# Refining a nanobody against an archaeal YkgJ family protein

The target is a YkgJ family cysteine cluster protein from Archaea.

Target sequence: MLSKKEIQKKLEKIYAKIPNFECKHCHECEGPIIWFKPEEIMIRDYLEKNNMQYIKWTKEEFQKNKNKCPYLKNDRCSIYPVRPIVCRLQGTTEDLPCKHNKKILLTKKQVDEIKKEYEQLLREVDGIGVIYSTKKYQ

Starting nanobody, numbered sequentially like the target: QVQLVESGGGLVQAGGSLRLSCAASGFNIRYGLMAWYRQAPGKEREWVAAIDGFFSITKYADSVKGRFTISRDNAKNTVYLQMNSLKPEDTAVYYCYVASSYDYWGQGTQVTVSA

The predicted pose of the binder on its target:
């Protein structure tokens, strides 16, 4: 049984395997994002420490805001240090391409290894059955 | 524009199997959360199963665990529901659902399980 700190450390080790690239801030890949329990723990801790609100939007709120992410503030992700794994993978692999980055930064084998570690972490925290999102599902 | 087309429904005897398909167009399923819902006559629509498009993490309603399997084929942009050990209470219209920037619903496919 893992503590919240142990979960965050394990997730950080997974994140360290995902390379950065320079985002052009076109915001075409932003919108409703899903994540699982390890990210939820990390995001909640970050929001509390920074006096920030946990945000979920309705369909109407997304439409009003041009389907942008609720955490997009001043042309930047306001939760960048703790953004979900899918947001870190975006643009680094063939399966989640970015039109502004044509280099493959992770091979399929490397992505598969990341998937396995992430799924193992989900099992360790009993997190497979719970989906979190920036969107209210009604 | 996104379209979801279900197929594979029909009439089957209790204990039988069916495989439902949901072909998506106008949306790449690797970016979304895909699910199956069902609605029996006179009842509210209920969630059945879900799969994410990237990691293939799955979740099932308790009433179908061990009998139904959700899967996907990103190359065909298609989501499947393999339904085994079917019961009369599984009789419903089954809807494909994609959650992304918008909620997309298919038109549904009828599944009828006779005693």
């Amino acid at each position: 049984m893992l503590s919240k700190k142990e979960i965050q450390k394990k997730l950080e080790k997974i994140y360290a395997k995902i390379p950065n690239f320079e985002c052009k801030h076109c915001h075409e890949c932003e919108g409703p994002i899903i994540w699982f329990k390890p990210e939820e723990i990390m995001i909640r801790d970050y929001l509390e420490k920074n006096n920030m609100q946990y945000i979920k939007w309705t369909k109407e709120e997304f439409q009003k805001n041009k389907n942008k992410c609720p955490y997009l503030k001043n042309d930047r992700c306001s939760i960048y240090p703790v953004r979900p794994i899918v947001c870190r993978l975006q643009g680094t692999t063939e399966d989640l391409p970015c039109k502004h980055n044509k280099k493959i930064l992770l091979t399929k084998k490397q992505v598969d290894e990341i998937k396995k570690e992430y799924e193992q972490l989900l099992r360790e925290v009993d997190g497979i059955g719970v989906i979190y999102s920036t969107k209210k599902y009604q | 524009q996104v379209q979801l087309v279900e197929s594979g429904g029909g009439l089957v005897q209790a204990g039988g199997s069916l495989r439902l398909s949901c072909a998506a167009s106008g949306f790449n399923i690797r970016y979304g959360l895909m699910a199956w819902y069902r609605q029996a006559p006179g009842k509210e629509r209920e969630w059945v199963a879900a799969i994410d498009g990237f990691f293939s993490i799955t979740k099932y309603a308790d009433s179908v665990k061990g009998r139904f399997t959700i899967s996907r084929d990103n190359a065909k942009n298609t989501v499947y529901l393999q339904m085994n050990s079917l019961k009369p209470e599984d009789t419903a219209v089954y809807y494909c659902y994609v959650a992304s920037s918008y909620d997309y619903w298919g038109q549904g496919t009828q599944v009828t399980v006779s005693a």

All structures and binding effects here are computed predictions, untested by experiment.

## Step 1: F55Y, I57V, S100T

In the binder's CDR2, F55 rests on target I85, L89, K115 and Y118, and I57 on target F36, Y118, E119 and L122. In CDR3, S100's backbone hydrogen-bonds to target K135. Are these substitutions worth keeping?

Result: No, predicted binding declines.

The variant has no reliable pose, so these conservative changes cannot be judged separately.

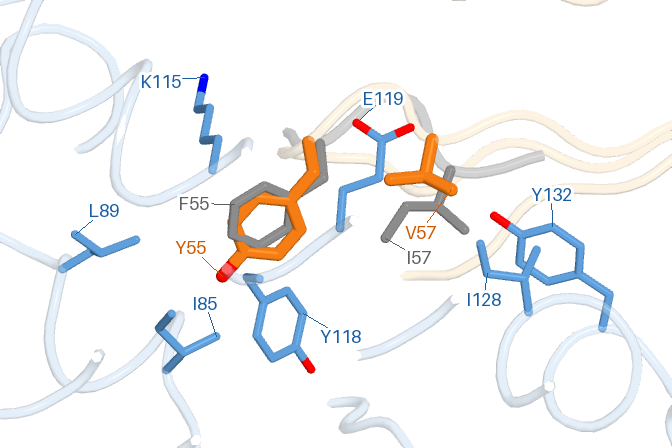
F55Y and I57V near target Y118 and E119, with old side chains gray, new ones orange and target residues blue. In every panel, a dashed line is a polar contact in that particular model; a bond that most other predictions lack is treated as absent in the text.

## Step 2: F54W, F55L

Binder F54 lies against target L89, T93, D95, L96, V111 and K115, beside F55. Would enlarging one and shrinking the other hurt binding?

Result: Yes, it's predicted to hurt.

No convincing placement emerges. Both remain hydrophobic, so shape may matter here.

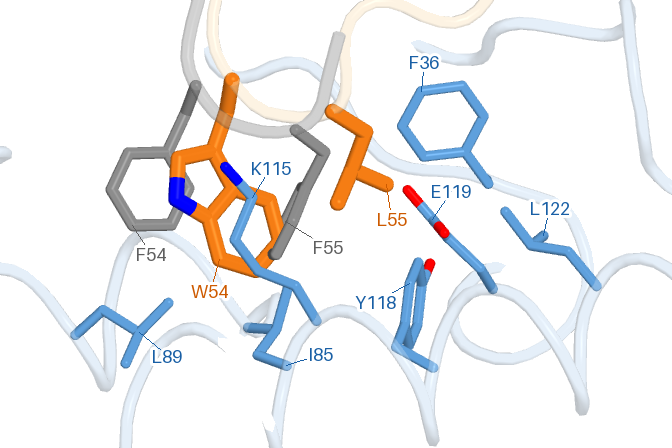
F54W and F55L near target I85, L89 and Y118.

## Step 3: N28D, Y102F

Binder N28, in CDR1, has no lasting target contact. Y102, in CDR3, touches target K59, Q63 and N67, hydrogen-bonding to the last. Does this variant retain less affinity than the parent, the best design so far?

Result: No, it is predicted to hold more, and becomes the parent.

D28 stays uninvolved, while F102 settles against target P32 and F62. Losing the hydroxyl may suit these nonpolar neighbors, though neither substitution is tried alone.

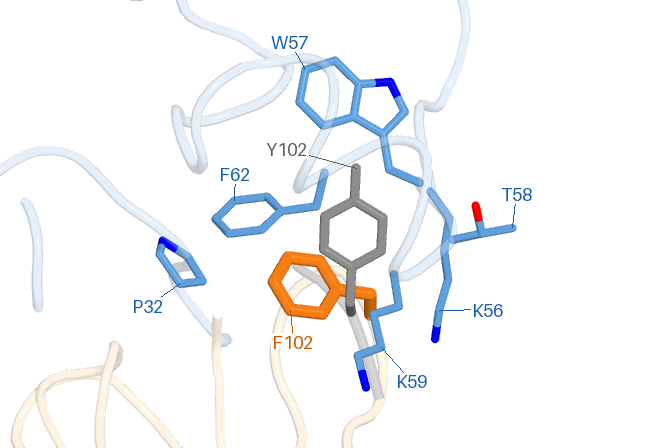
Y102F near target P32, K59 and F62.

## Step 4: F54N, F55Y, Y97R

Binder F54 and F55 share target L89 and K115, while Y97, in CDR3, leans on target Y137. Do these substitutions weaken or strengthen the association?

Result: They greatly weaken it in the prediction.

The pose becomes uncertain. All three add polarity, plausibly at the expense of hydrophobic packing.

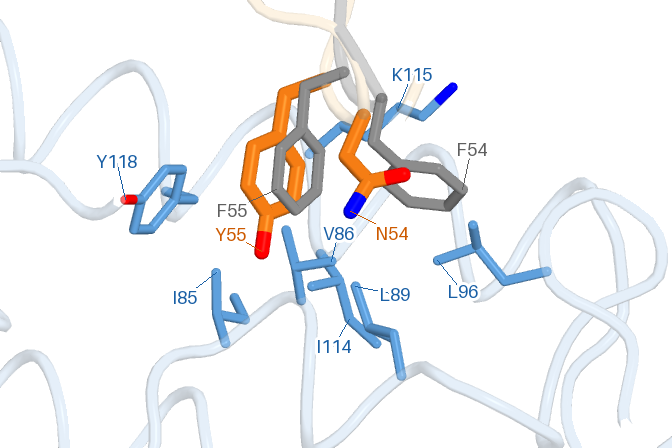
F54N and F55Y near target L89, L96 and Y118.

## Step 5: I29L

Binder I29, in CDR1, makes no steady target contact. Is leucine expected to enhance or reduce affinity?

Result: Neither is expected, and the parent stays.

L29 also stays off the target. The binder shifts, gaining contacts with target F62 and K59 and losing one with I34, changes that may offset each other.

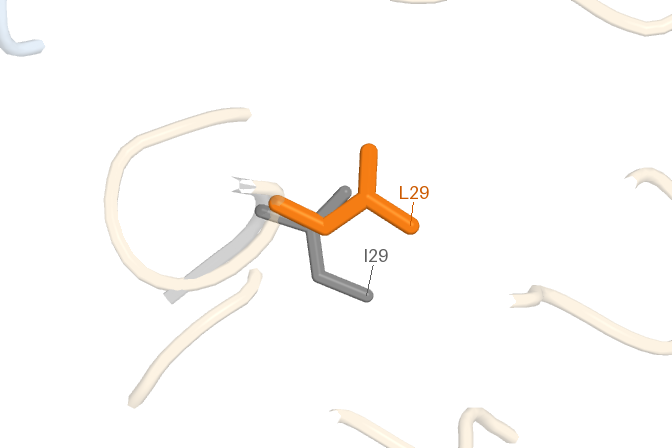
I29L, with no target residue close enough to draw.

## Step 6: D52L

Binder D52, in CDR2, sits against target F36. Is leucine likely to reinforce the interaction?

Result: Yes, it is predicted to, and D52L is carried forward.

L52 touches the same ring, probably a better partner for a hydrocarbon than for a carboxylate. Binder F54 gains a backbone hydrogen bond to target K115, and CDR3 adds contacts with target P32 and K59, although binder L33 leaves target I34.

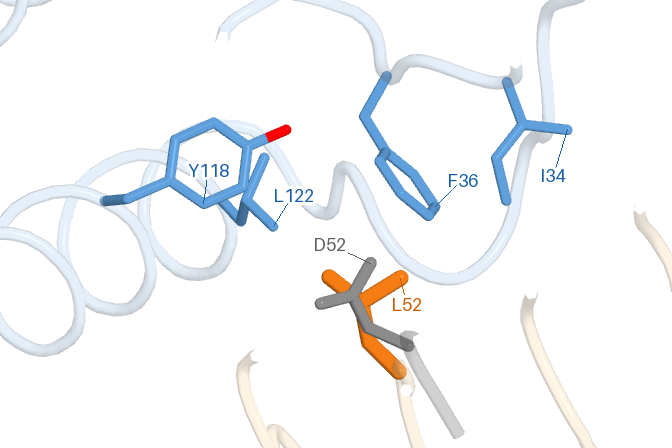
D52L near target I34 and F36.

## Step 7: L33Q, S101D, D103H

Binder L33, in CDR1, touches target I131. In CDR3, S101 meets target P32, and D103 contacts target Y137 and forms a salt bridge with K135. Would this trio be worth adopting?

Result: No, predicted binding declines sharply.

There is no dependable pose. Losing the charge pair or putting polar groups against nonpolar ones could each contribute.

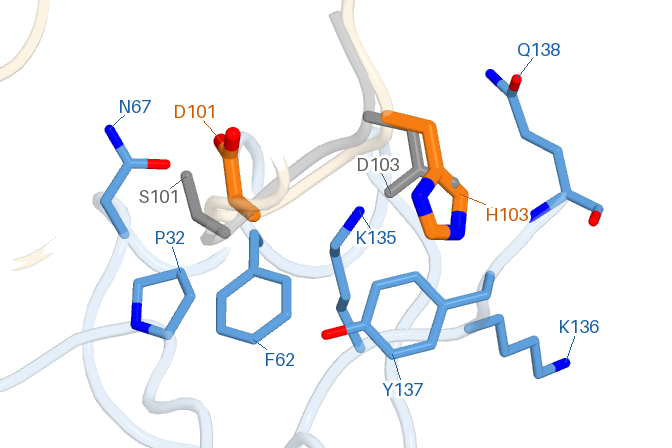
S101D and D103H near target P32, K135 and Y137.

## Step 8: L52Y, F55E, I57P

Binder L52 meets target F36, F55 covers target I85, L89, K115 and Y118, and I57 now touches target E119 and I128. Would these substitutions hurt binding?

Result: Yes, they're predicted to hurt badly.

The binder finds no clear position. Glutamate puts charge on a largely hydrophobic patch and proline constrains the backbone, but blame cannot be assigned.

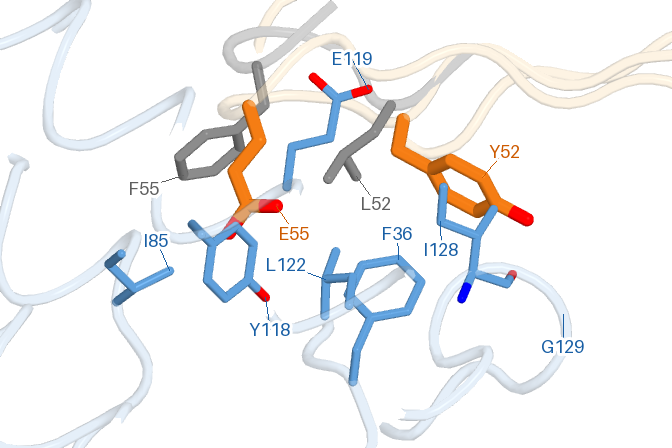
L52Y and F55E near target F36, I85 and Y118.

## Step 9: F54L

Binder F54's ring reaches from target L89 and L96 to T93, D95, V111 and K115. Does a leucine variant retain less affinity?

Result: Yes, it is predicted to retain far less.

The pose shifts, and L54 reaches only target V86, L89 and L96. The backbone bond to target K115 passes to binder F55. Leucine seems too small to span this site.

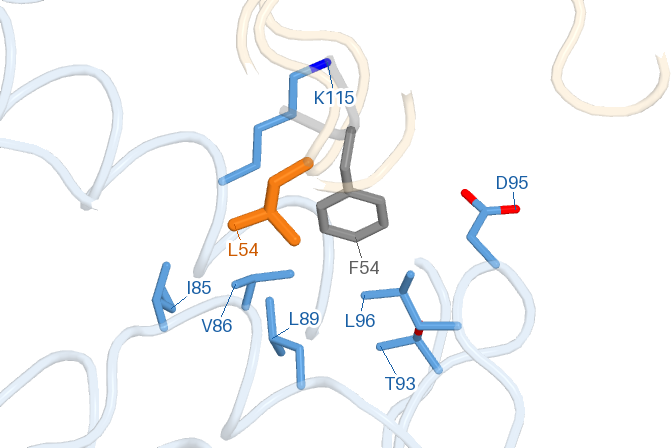
F54L near target L89, L96 and K115.

## Step 10: G32E, L52W

Binder G32, in CDR1, grazes target I34, and L52 rests on target F36. Does this pair weaken or strengthen the association?

Result: It is computed to weaken it greatly.

No trustworthy pose results. Both substitutions add bulk near adjacent target residues, so crowding is plausible.

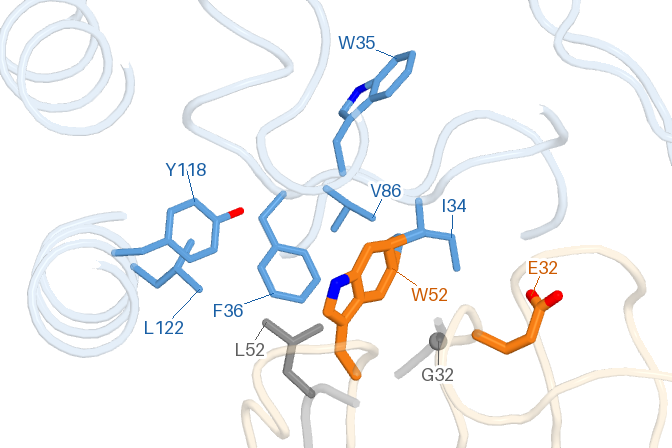
G32E and L52W near target I34 and F36.

## Step 11: R30N, L52F, K59S

Binder R30, in CDR1, hydrogen-bonds to the backbone of target D95, and L52 touches target F36. Binder K59, in CDR2, contacts target I128 and forms a salt bridge with D126. Is the combination expected to enhance or reduce affinity?

Result: It is expected to enhance it, and becomes the parent.

N30 keeps the backbone bond, F52 touches target I34 and F36, and S59 only brushes target I128. Binder Y31 also reaches target Q90. The lost salt bridge appears dispensable.

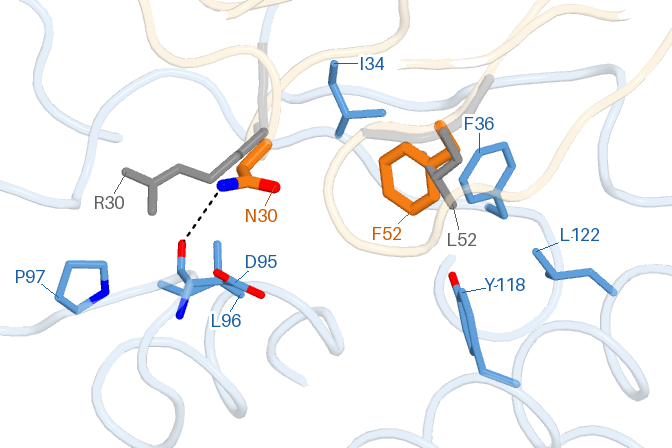
R30N and L52F near target D95, I34 and F36.

## Step 12: F52L

Binder F52 spans target I34 and F36. Is returning to leucine likely to reinforce the interaction?

Result: Yes, reinforcement is predicted, and leucine is kept.

L52 touches only target F36, but binder F102 gains target T58 and D103 pairs with target K136. The smaller side chain may let the binder seat better. This also suggests that the previous gain came from R30N, K59S or both.

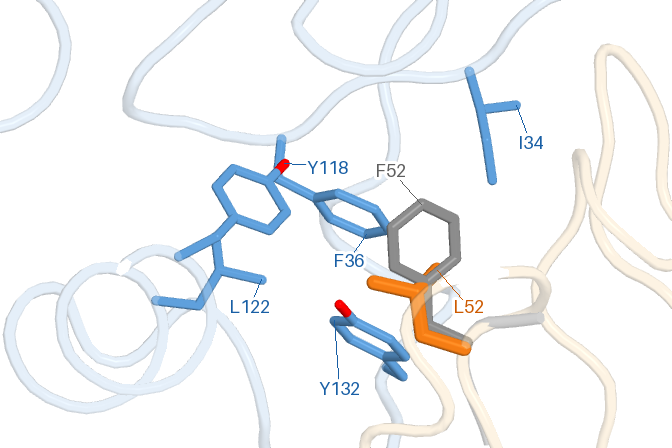
F52L near target I34 and F36.

## Step 13: A99V, D103T

In CDR3, binder A99 touches target K136 and D103 forms a salt bridge with it. Is this pair worth keeping?

Result: No, modeled binding declines.

V99 meets target I34 and Y137, and T103 also meets Y137. Both the salt bridge and binder N30's bond to target D95 disappear, perhaps outweighing the new packing.

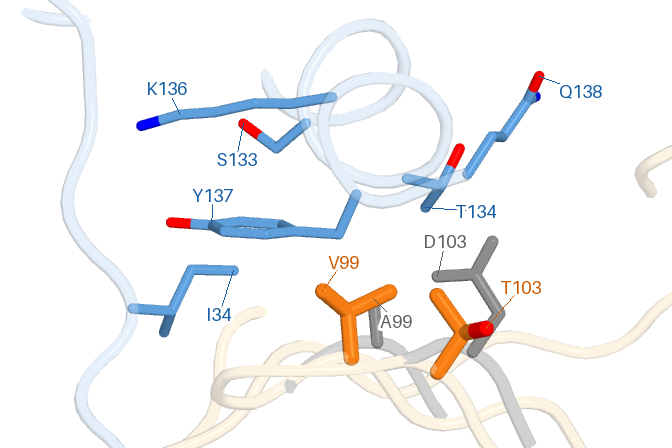
A99V and D103T near target I34, K136 and Y137.

## Step 14: F54I

Binder F54 still spans the site from target L96 to V111 and K115. Would isoleucine hurt binding?

Result: Yes, it's predicted to hurt severely.

I54 touches just target V86 and L96. As with leucine, an aliphatic side chain apparently cannot replace the ring's broad surface.

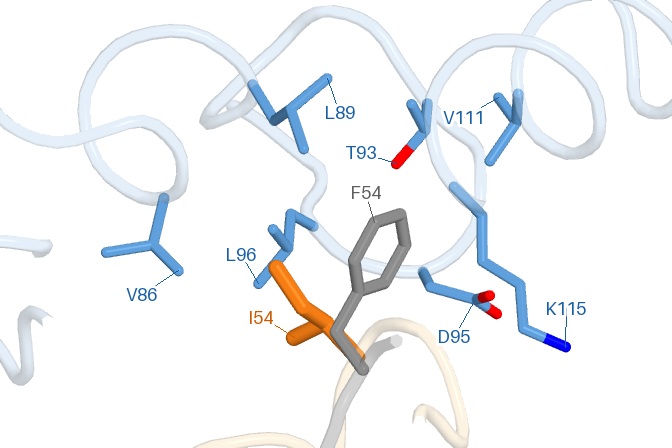
F54I near target V86, L96 and K115.

## Step 15: L52E

Binder L52 lies on target F36. Does a glutamate variant retain less affinity?

Result: Yes, far less, by prediction.

E52 touches target I34 and F36, but the binder shifts and CDR1 loses contacts with target V86, D95 and L96. As with the original aspartate, negative charge probably suits this nonpolar spot poorly.

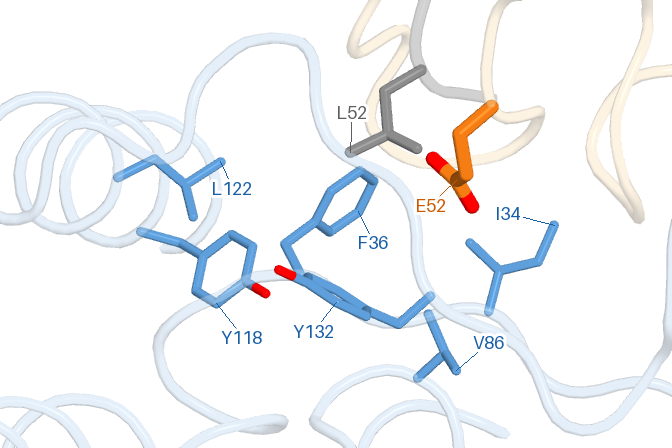
L52E near target I34 and F36.

## Step 16: F102R

Binder F102 nestles against target T58, K59 and F62. Does arginine weaken or strengthen the association?

Result: It does neither in the prediction, so F102 stays.

R102 only skims target Q63 and N67. The contacts don't explain why losing the ring's packing costs so little.

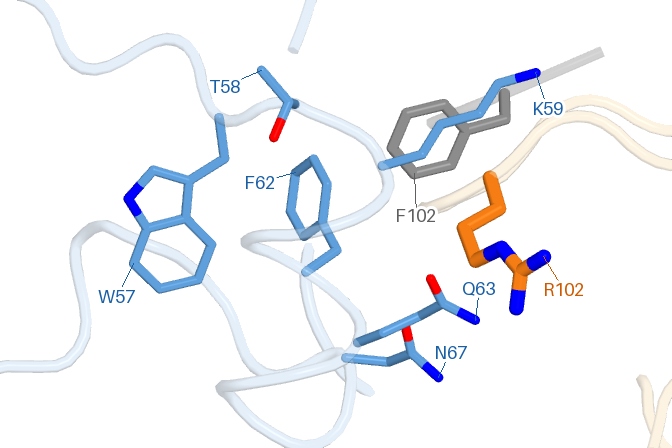
F102R near target F62, Q63 and N67.

## Step 17: G32M, D103Y

Binder G32 lightly touches target I34, and D103 pairs with target K136. Is this variant expected to enhance or reduce affinity?

Result: A large reduction is expected.

The complex cannot be modeled reliably. Crowding at binder position 32, the lost salt bridge or both may be responsible.

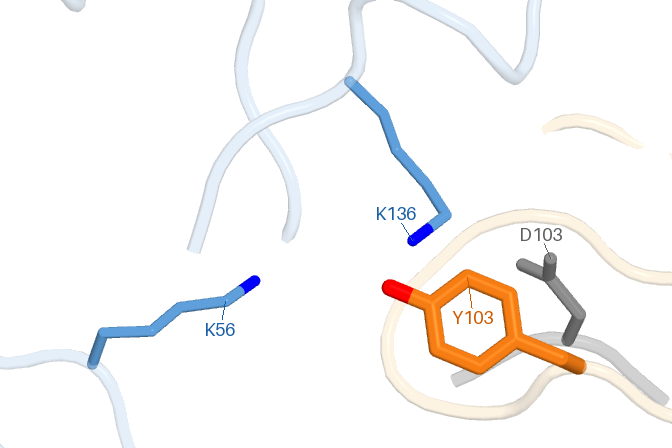
D103Y near target K56 and K136.

## Step 18: I57N

Binder I57 contacts target E119 and I128. Is asparagine likely to reinforce the interaction?

Result: No, it is predicted to undermine it severely.

N57 hydrogen-bonds to target E119 but leaves I128. The pose shifts, adding some contacts while breaking hydrogen bonds to target D95 and R123. The new polar contact seems a poor trade for isoleucine's packing.

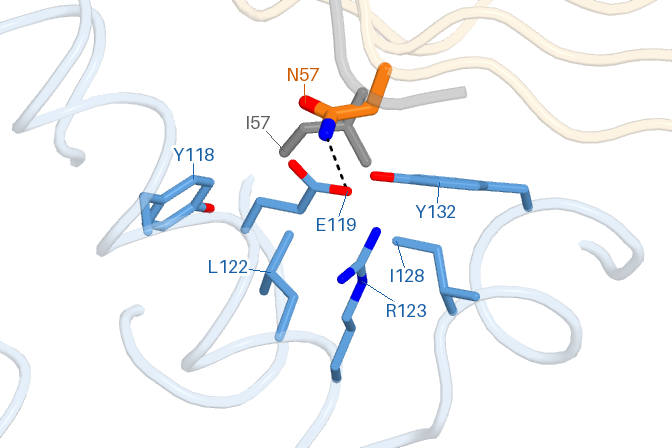
I57N near target E119, R123 and I128.

## The best design

The step 12 design, carrying N28D, R30N, D52L, K59S and Y102F, is predicted to bind far better than the start, with a confidently modeled interface.

Final sequence: QVQLVESGGGLVQAGGSLRLSCAASGFDINYGLMAWYRQAPGKEREWVAAILGFFSITSYADSVKGRFTISRDNAKNTVYLQMNSLKPEDTAVYYCYVASSFDYWGQGTQVTVSA

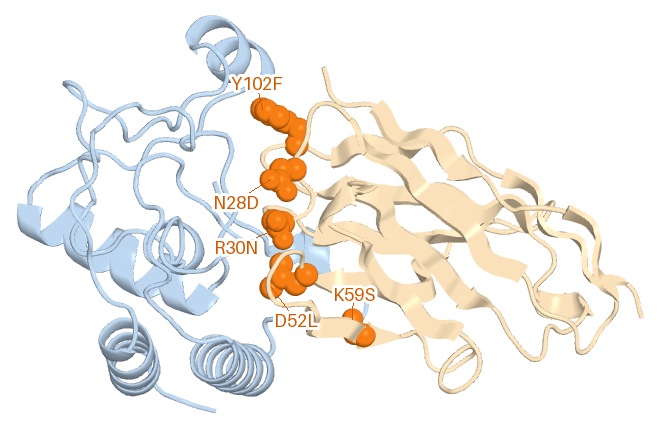
The final complex, with the target pale blue, the binder pale orange and side chains that differ from the start as orange spheres.

## What this target wants

The predictions favor a hydrophobic CDR2. Binder position 54 wants phenylalanine across target L89, L96, V111 and K115, and smaller aliphatic residues fare much worse. Position 52 prefers leucine against target F36, over phenylalanine or an acid. Position 57 favors isoleucine over asparagine beside target I128. F55, on target I85, L89 and Y118, looks worth preserving, though it is only ever changed alongside other residues.

Around this core, the favored design uses binder N30 to hydrogen-bond to target D95's backbone, Y31 against target V86, Q90 and L96, a small serine at 59, and D103 paired with target K136. Binder positions 29 and 102 tolerate the single swaps tried.

Above all, the predictions argue against shrinking binder F54, putting negative charge at 52 or making 57 polar. Less certainly, since these changes only come in combinations, they discourage enlarging binder G32 or removing D103's charge.